# Fitting a helical minibinder to an EthD domain

An exposed strand beside a pair of helices poses a mixed chemical problem. Its backbone offers hydrogen bonds, while the side chains around it offer nonpolar surface, and a binder must accommodate both. Here the site belonged to a bacterial EthD domain-containing protein, and the binder was an 84-residue minibinder.

Target sequence: MINVSILYPYSATARFDFDYYLQQHMPLASKLLAPALLDMRVEKGISGSQPGSSPNFTALCQLQFESVESFLAAFMPIAGQLQGDIANFTDITPQIQFSEILLG

Starting binder: SRAARIRRRLEKKVRKKMEKLLRELEAKGDPGANRYKQLAFQAKMDIQMAGQLAELPLDPKYLKEVFDEMYEQLDKEIMDYLSQ

In silico complex, binder last:
């Protein structure tokens, strides 16, 4: 089991349209990545570890797949649709991380 | 490493293709089109993902196939856009 994290770094001047993200982008992602996509979680950053600090990430998306290979098999045929849609809700370049799920 | 060389090759191909796209759009007088923004994000994501995948213990032959497919998709989208 692996987790694909899509992380949108915080910037005071960056745009992130949560309405489009939740109403358009994420439903599209869920549809296009089925049935390989096992779970989806979206998080809005609140703060960093210091009181009153800005969050490290404006938004976080966590996607679960059986393996990196199962993710790539589902994602590569439709990568252009999902990656191209990013400009419609943000000018932030997301960071991607692949993680093995050890507990959860 | 072999994975690092494959990644750098993809990165060069993507950057060259995006530079060519930008020059052709400037010649047409069509800067800042929404479609260009979408293709630019796709290209940035391809380069970043290639760097991430190159660090994983994946078969280099499989990795090259994935990277070739990434580039082919971007190239097709750009060629389709320029033909409009």
């Amino acid at each position: 089991m692996i987790n694909v994290s899509i992380l949108y770094p915080y910037s005071a001047t960056a745009r992130f349209d949560f309405d489009y993200y939740l109403q358009q982008h994420m439903p599209l992602a869920s549809k296009l990545l089925a049935p390989a996509l096992l779970d989806m979680r979206v998080e809005k950053g609140i703060s960093g570890s210091q009181p009153g600090s800005s969050p490290n990430f404006t938004a976080l998306c966590q996607l679960q797949f059986e393996s990196v290979e199962s993710f790539l098999a589902a994602f590569m045929p439709i990568a252009g649709q999902l990656q191209g849609d990013i400009a419609n809700f943000t000018d932030i370049t997301p960071q991607i991380q692949f993680s093995e799920i050890l507990l959860g | 490493s072999r994975a690092a060389r494959i990644r750098r090759r993809l990165e060069k191909k993507v950057r060259k293709k995006m530079e060519k796209l930008l020059r052709e759009l400037e010649a047409k007088g069509d800067p800042g089109a929404n479609r260009y923004k979408q293709l630019a994000f796709q290209a940035k994501m391809d380069i970043q993902m290639a760097g991430q995948l190159a660090e994983l213990p994946l078969d280099p032959k499989y990795l090259k196939e994935v990277f070739d497919e990434m580039y082919e998709q971007l190239d097709k989208e750009i060629m389709d856009y320029l033909s409009q």

All structures and effects on binding described here were computational predictions, not measurements.

In the starting model, the binder's second helix lay along the target strand, with Gln48 and Gln52 hydrogen-bonded to the strand's backbone. Its third helix covered target Leu72 and Met76. Each trial mutated the incumbent, the best design up to that point.

## Trial 1: lysine 44 to methionine

The lysine 44 to methionine mutation left predicted affinity about unchanged and was not kept. Either side chain, projecting from the second helix, only grazed target Thr93, so removing the charge bought no evident packing.

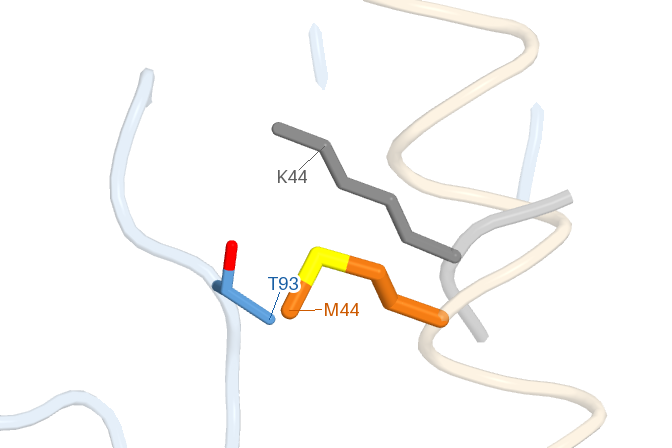
Lysine 44 to methionine beside target Thr93, with the old side chain gray, the new one orange and the target blue. Dashes in these pictures mark polar contacts in a single prediction; a bond that most other predictions lack is treated as absent in the text.

## Trial 2: glutamine 38 to asparagine

With glutamine 38 changed to asparagine, the design matched the incumbent in predicted binding and was set aside. Both amides on the second helix brushed target Gly84, Ala87 and Asn88. Elsewhere, binder Gln73 gained a hydrogen bond to the backbone of target Gly80, while binder Tyr62 left target Glu69.

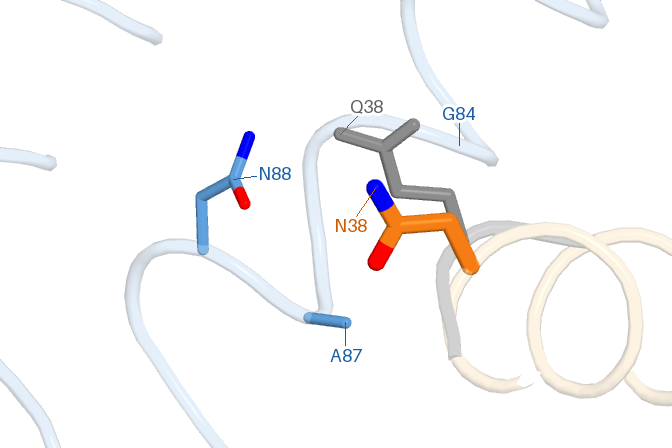
Glutamine 38 to asparagine, with target Gly84, Ala87 and Asn88.

## Trial 3: phenylalanine 41 to tyrosine, leucine 58 to methionine

Phenylalanine 41 to tyrosine was assessed with leucine 58 to methionine, and the modelled binder performed like the incumbent. Phe41, on the second helix, had rested against target Ile86, Asp91 and Ile92. Tyrosine lay against target Asp91 and Thr93 and hydrogen-bonded to the Asp91 backbone, apparently trading nonpolar contact for polar. In the loop, Met58 added a faint touch on target Leu72, which binder Tyr62 no longer covered. Neither mutation was kept.

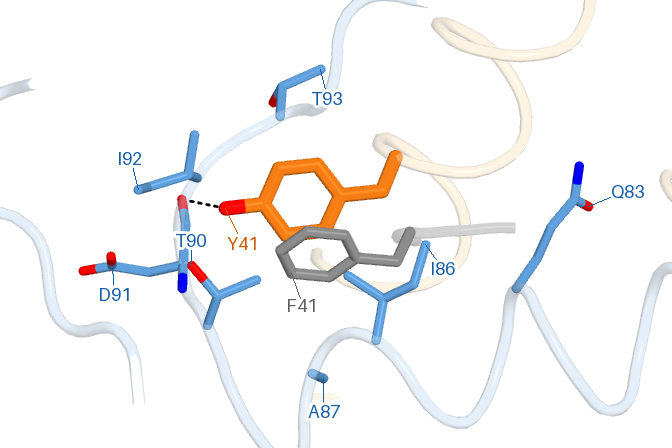
Phenylalanine 41 to tyrosine, with target residues including Ile86, Asp91, Ile92 and Thr93.

## Trial 4: phenylalanine 41 to tyrosine, glutamine 42 to phenylalanine

Relative to the incumbent, phenylalanine 41 to tyrosine with glutamine 42 to phenylalanine gave an equivalent predicted binder. This time Tyr41 kept target Ile86 and Ile92 and exchanged Asp91 for Thr93. Its neighbor Phe42 settled against target Gly80 and Gln83, which glutamine had scarcely reached. The added contact brought no evident advantage, and the incumbent stood.

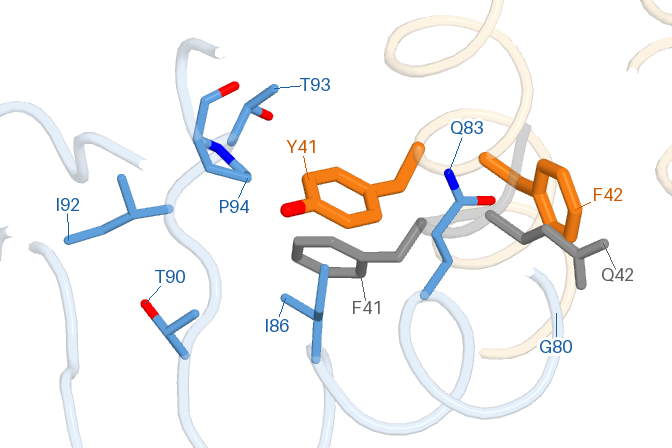
Phenylalanine 41 to tyrosine and glutamine 42 to phenylalanine, with target residues including Gly80, Gln83, Ile86 and Ile92.

## Trial 5: glutamine 42 to asparagine, valine 66 to methionine

Together, glutamine 42 to asparagine and valine 66 to methionine compromised predicted affinity and were discarded. Asn42 remained peripheral, skimming target Gln83 and Gly84. On the third helix, Met66 met target Leu72 and Met76 just as valine had. The longer chain may have fitted less comfortably, but the contacts neither explained the loss nor assigned it to one mutation.

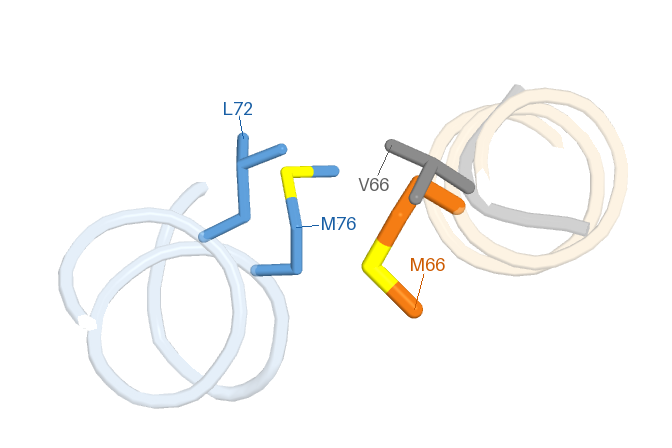
Valine 66 to methionine, with target Leu72 and Met76.

## Trial 6: aspartate 46 to threonine

The design carrying aspartate 46 to threonine drew level with the incumbent in the prediction and was not adopted. Both second-helix residues made only glancing contact with target Gln83, suggesting that the negative charge mattered little in this background.

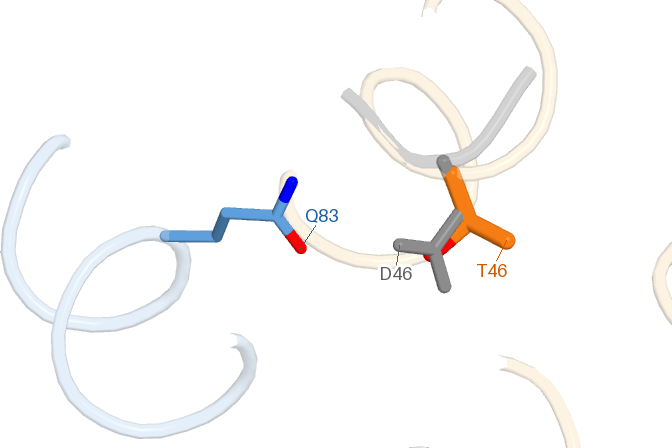
Aspartate 46 to threonine, with target Gln83.

## Trial 7: asparagine 34 to leucine, glutamine 52 to leucine

When asparagine 34 to leucine and glutamine 52 to leucine were assessed, the binder was predicted to outperform the incumbent. Both mutations were carried forward.

The positions lay toward opposite ends of the second helix. Asn34 had no stable partner, and Leu34 just reached target Asn88. Leu52 surrendered glutamine's hydrogen bond to the backbone of target Ile96, but packed against that residue while keeping target Phe98. Binder Gln48 also gained packing on Ile96, although the third helix lost some contact with target Glu69 and Leu72. Covering the strand's nonpolar side chains plausibly outweighed the lost bond, but neither leucine was tested alone.

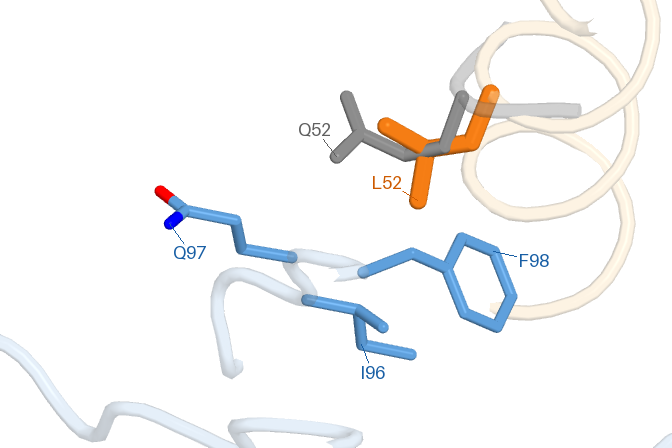
Glutamine 52 to leucine, with target Ile96, Gln97 and Phe98.

## Trial 8: phenylalanine 41 to isoleucine

Relative to the new incumbent, phenylalanine 41 to isoleucine made a far better predicted binder, and it was retained. The ring had spanned target Ile86, Ala87, Asp91 and Ile92, whereas isoleucine kept only the helical residues Ile86 and Ala87.

Contacts appeared elsewhere: binder Gln38 hydrogen-bonded to the backbone of target Gly84, binder Met49 reached target Ile96, and binder Val66 regained target Leu72. Binder Gln42 lost target Gly80. A compact, branched side chain may have let the helix seat better than either phenylalanine or tyrosine allowed.

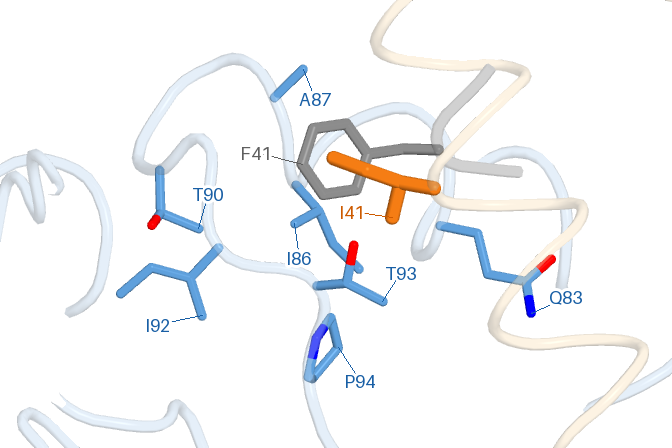
Phenylalanine 41 to isoleucine, with target residues including Ile86, Ala87 and Ile92.

## Trial 9: alanine 33 to serine

The alanine 33 to serine mutation boosted predicted affinity and joined the incumbent. Neither residue, in the loop before the second helix, made lasting contact with the target. Binder Asp46 gained a hydrogen bond to target Gln83, while binder Gln73 lost its bond to the backbone of target Met76. Serine can cap the start of a helix and may have acted indirectly, but direct contacts did not explain the gain.

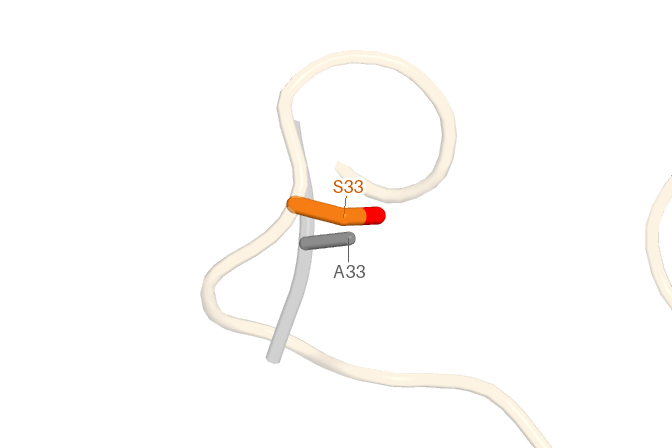
Alanine 33 to serine, with no target residue near enough to be drawn.

## Trial 10: leucine 58 to methionine

With leucine 58 changed to methionine, the design matched the incumbent's predicted binding and was not kept. This loop position shifted from target Glu69 to Leu72, while binder Tyr62 lost its contact with Leu72, as in trial 3. Packing seemed merely to have been redistributed.

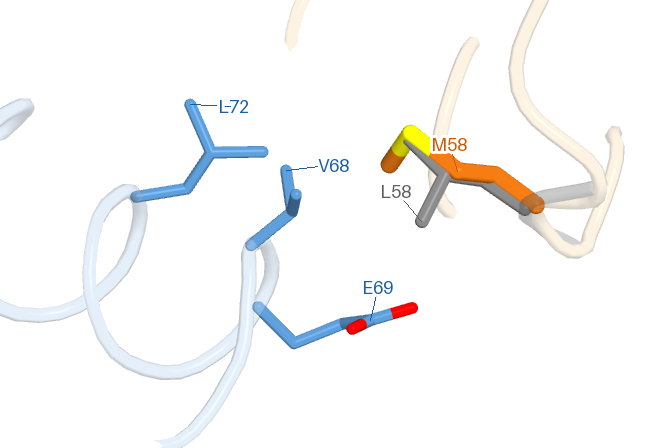
Leucine 58 to methionine, with target Val68, Glu69 and Leu72.

## Trial 11: leucine 52 to phenylalanine, leucine 56 to arginine

Leucine 52 to phenylalanine was assessed with leucine 56 to arginine, and predicted binding fell far below the incumbent's. Phe52 retained target Ile96 and Phe98 and added Gln97. In the loop, Leu56 had covered target Val68 and Phe98, but arginine only grazed Val68. A charge beside this nonpolar patch, an oversized ring, or both could have been responsible. The pair was discarded.

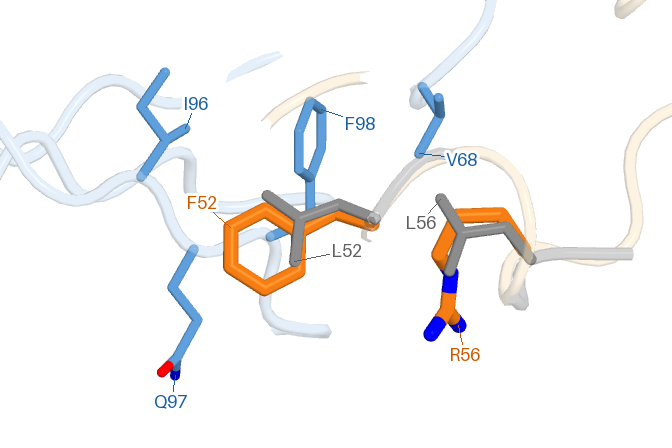
Leucine 52 to phenylalanine and leucine 56 to arginine, with target Val68, Ile96, Gln97 and Phe98.

## Trial 12: leucine 53 to tyrosine

Compared with the incumbent, leucine 53 to tyrosine made a poorer predicted binder and was rejected. Both residues, late in the second helix, lay against target Leu72 and Phe98, and binder Leu58 even gained contact with Leu72. The contacts thus showed no cause, though a rigid, hydroxyl-bearing ring may have suited this hydrophobic space less well.

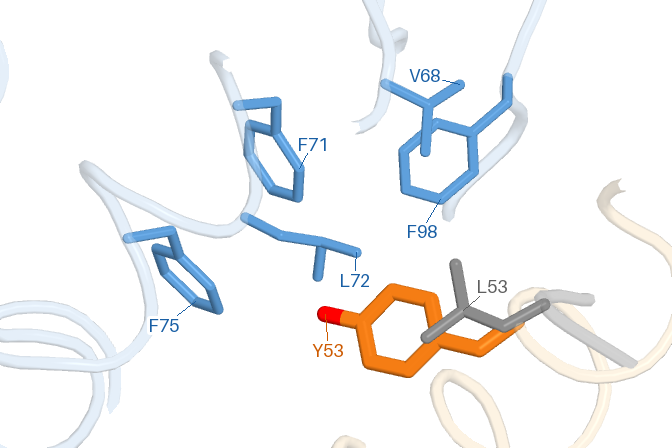
Leucine 53 to tyrosine, with target Val68, Phe71, Leu72, Phe75 and Phe98.

## Trial 13: methionine 45 to isoleucine, leucine 56 to isoleucine

The methionine 45 to isoleucine and leucine 56 to isoleucine mutations preserved predicted affinity but were not adopted. In the middle of the second helix, Ile45 held target Gln83 and Pro94 but lost Ile86 and Ile96. Ile56 kept target Val68 and lost Phe98. Shorter reach appeared tolerable with both side chains still nonpolar.

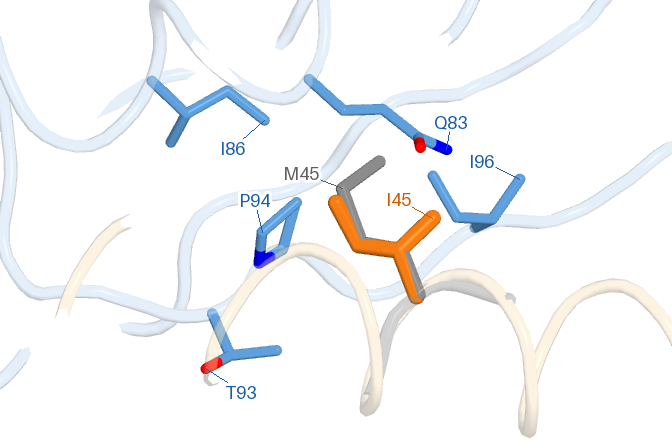
Methionine 45 to isoleucine, with target Gln83, Ile86, Thr93, Pro94 and Ile96.

## Trial 14: lysine 37 to glutamine, leucine 58 to alanine

The design combining lysine 37 to glutamine with leucine 58 to alanine was predicted to underperform the incumbent by a wide margin and was dropped. On the second helix, Gln37 brushed target Ala87 as lysine had. Ala58 lost leucine's contact with target Glu69, and binder Gln48 left target Gln95. Since methionine had been tolerated at 58, the loop may have needed bulk there, although removal of the lysine could also have contributed.

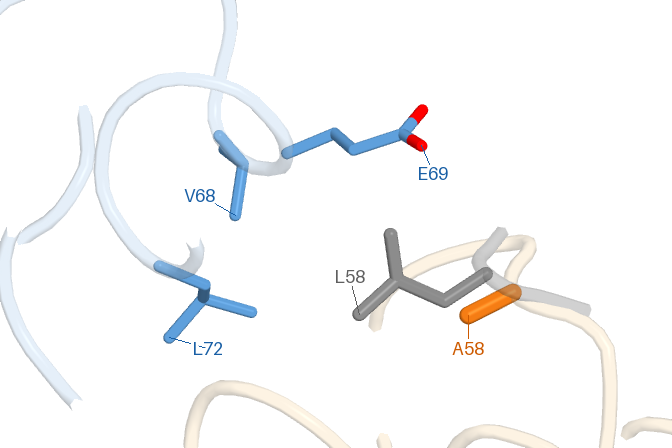
Leucine 58 to alanine, with target Val68, Glu69 and Leu72.

## Trial 15: leucine 52 to isoleucine

When leucine 52 to isoleucine was assessed, the modelled binder performed like the incumbent, which stayed in place. Both isomers covered target Ile96 and Phe98, so the branch point seemed unimportant. Binder Leu56 lost target Phe98 and binder Met70 lost target Met76 without evident cost.

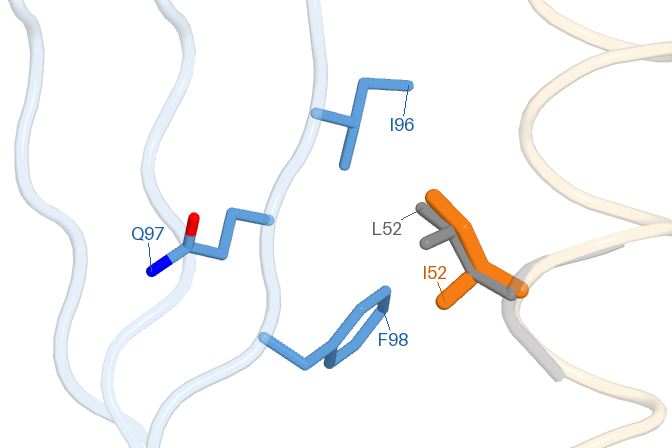
Leucine 52 to isoleucine, with target Ile96, Gln97 and Phe98.

## Trial 16: leucine 56 to alanine

Relative to the incumbent, leucine 56 to alanine gave an equivalent predicted binder and was not retained. Alanine still touched target Val68 but no longer reached Phe98. Binder Leu52 picked up target Gln97, and binder Gln48 lost target Gln95. This tolerance suggested that the drop in trial 11 involved more than the removal of Leu56.

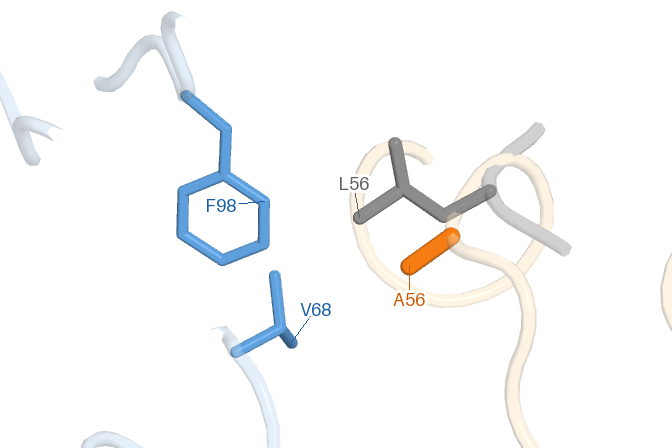
Leucine 56 to alanine, with target Val68 and Phe98.

## Trial 17: glutamine 48 to glutamate, leucine 53 to phenylalanine

Glutamine 48 to glutamate with leucine 53 to phenylalanine weakened predicted affinity, and both were discarded. Gln48 had hydrogen-bonded to the backbone of target Pro94 and Ile96. Glutamate kept only the Ile96 bond, consistent with a carboxylate having no hydrogen to donate to the proline carbonyl. Phe53 retained target Leu72 and Phe98, while binder Met49 shifted from target Phe71 and Phe98 to Phe75. Either the missing donor or crowding by the ring could have mattered.

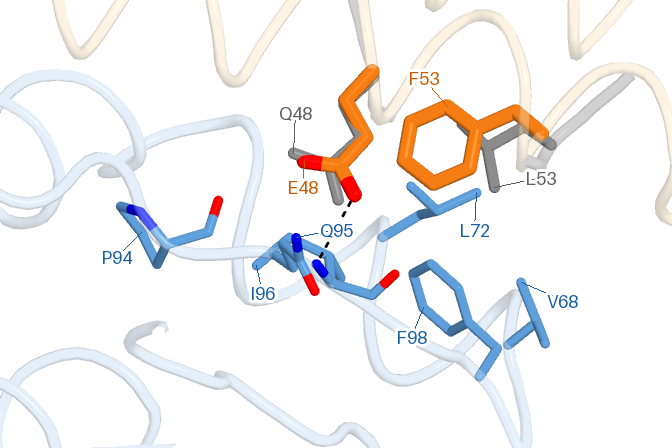
Glutamine 48 to glutamate and leucine 53 to phenylalanine, with target residues including Leu72, Pro94, Ile96 and Phe98.

## Trial 18: glutamine 48 to serine, leucine 52 to tyrosine

With glutamine 48 changed to serine and leucine 52 to tyrosine, the design trailed the incumbent in predicted binding and was rejected. Serine, presumably too short to reach the strand, lost glutamine's hydrogen bonds and packing. Tyr52 kept target Ile96 and Phe98. The lost bonds offered a likely explanation, but the ring's effect could not be separated from theirs.

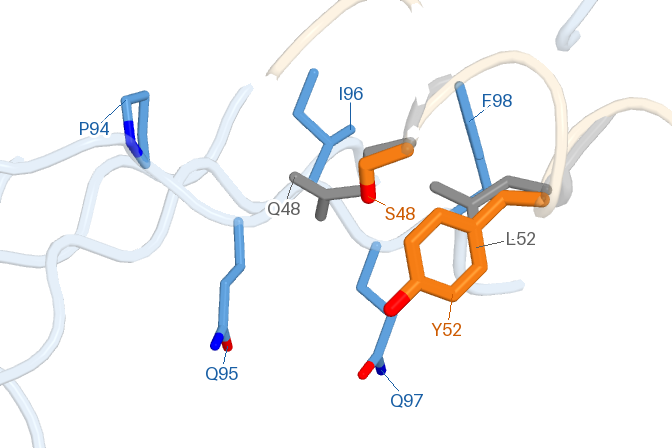
Leucine 52 to tyrosine and glutamine 48 to serine, with target Pro94 through Phe98.

## The final design

The best design emerged from trial 9 and was predicted to bind far better than the start, with a confidently modelled interface. It carried alanine 33 to serine, asparagine 34 to leucine, phenylalanine 41 to isoleucine and glutamine 52 to leucine.

Final binder: SRAARIRRRLEKKVRKKMEKLLRELEAKGDPGSLRYKQLAIQAKMDIQMAGLLAELPLDPKYLKEVFDEMYEQLDKEIMDYLSQ

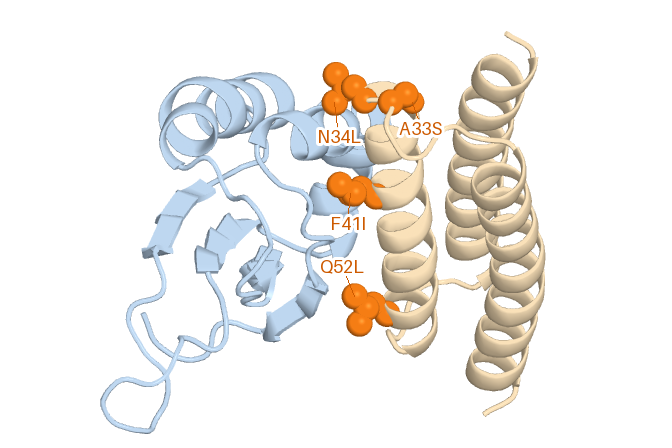
The final complex, with the target pale blue, the binder pale orange and side chains that differ from the start as orange spheres.

## What this target wants from a binder

The predictions favored a largely aliphatic helical face with a polar anchor. Binder Gln48 supplied that anchor, its amide able to both donate to and accept from the target backbone at Pro94 and Ile96. Around it, binder Met45, Met49, Leu52 and Leu53 covered the patch containing target Ile96, Phe98 and Leu72, with isoleucine equally acceptable at 52. Binder Tyr62, Val66 and Met70 extended the cover over target Leu72 and Met76.

The clearest preference was for compact isoleucine at binder position 41, against target Ile86 and Ala87. Serine was favored at 33 despite lying off the interface, and Leu34 accompanied a gain that it shared with Leu52. In the binder's loop, position 58 accepted leucine or methionine, while 56 tolerated even alanine.

The predictions disfavored tyrosine at binder position 53. On the weaker evidence of paired mutations, they also argued against aromatic rings at 52, phenylalanine at 53, glutamate or serine at 48, arginine at 56, alanine at 58 and methionine at 66. Overall, they favored nonpolar side chains of moderate size over larger rings, even where a ring reached more of the target.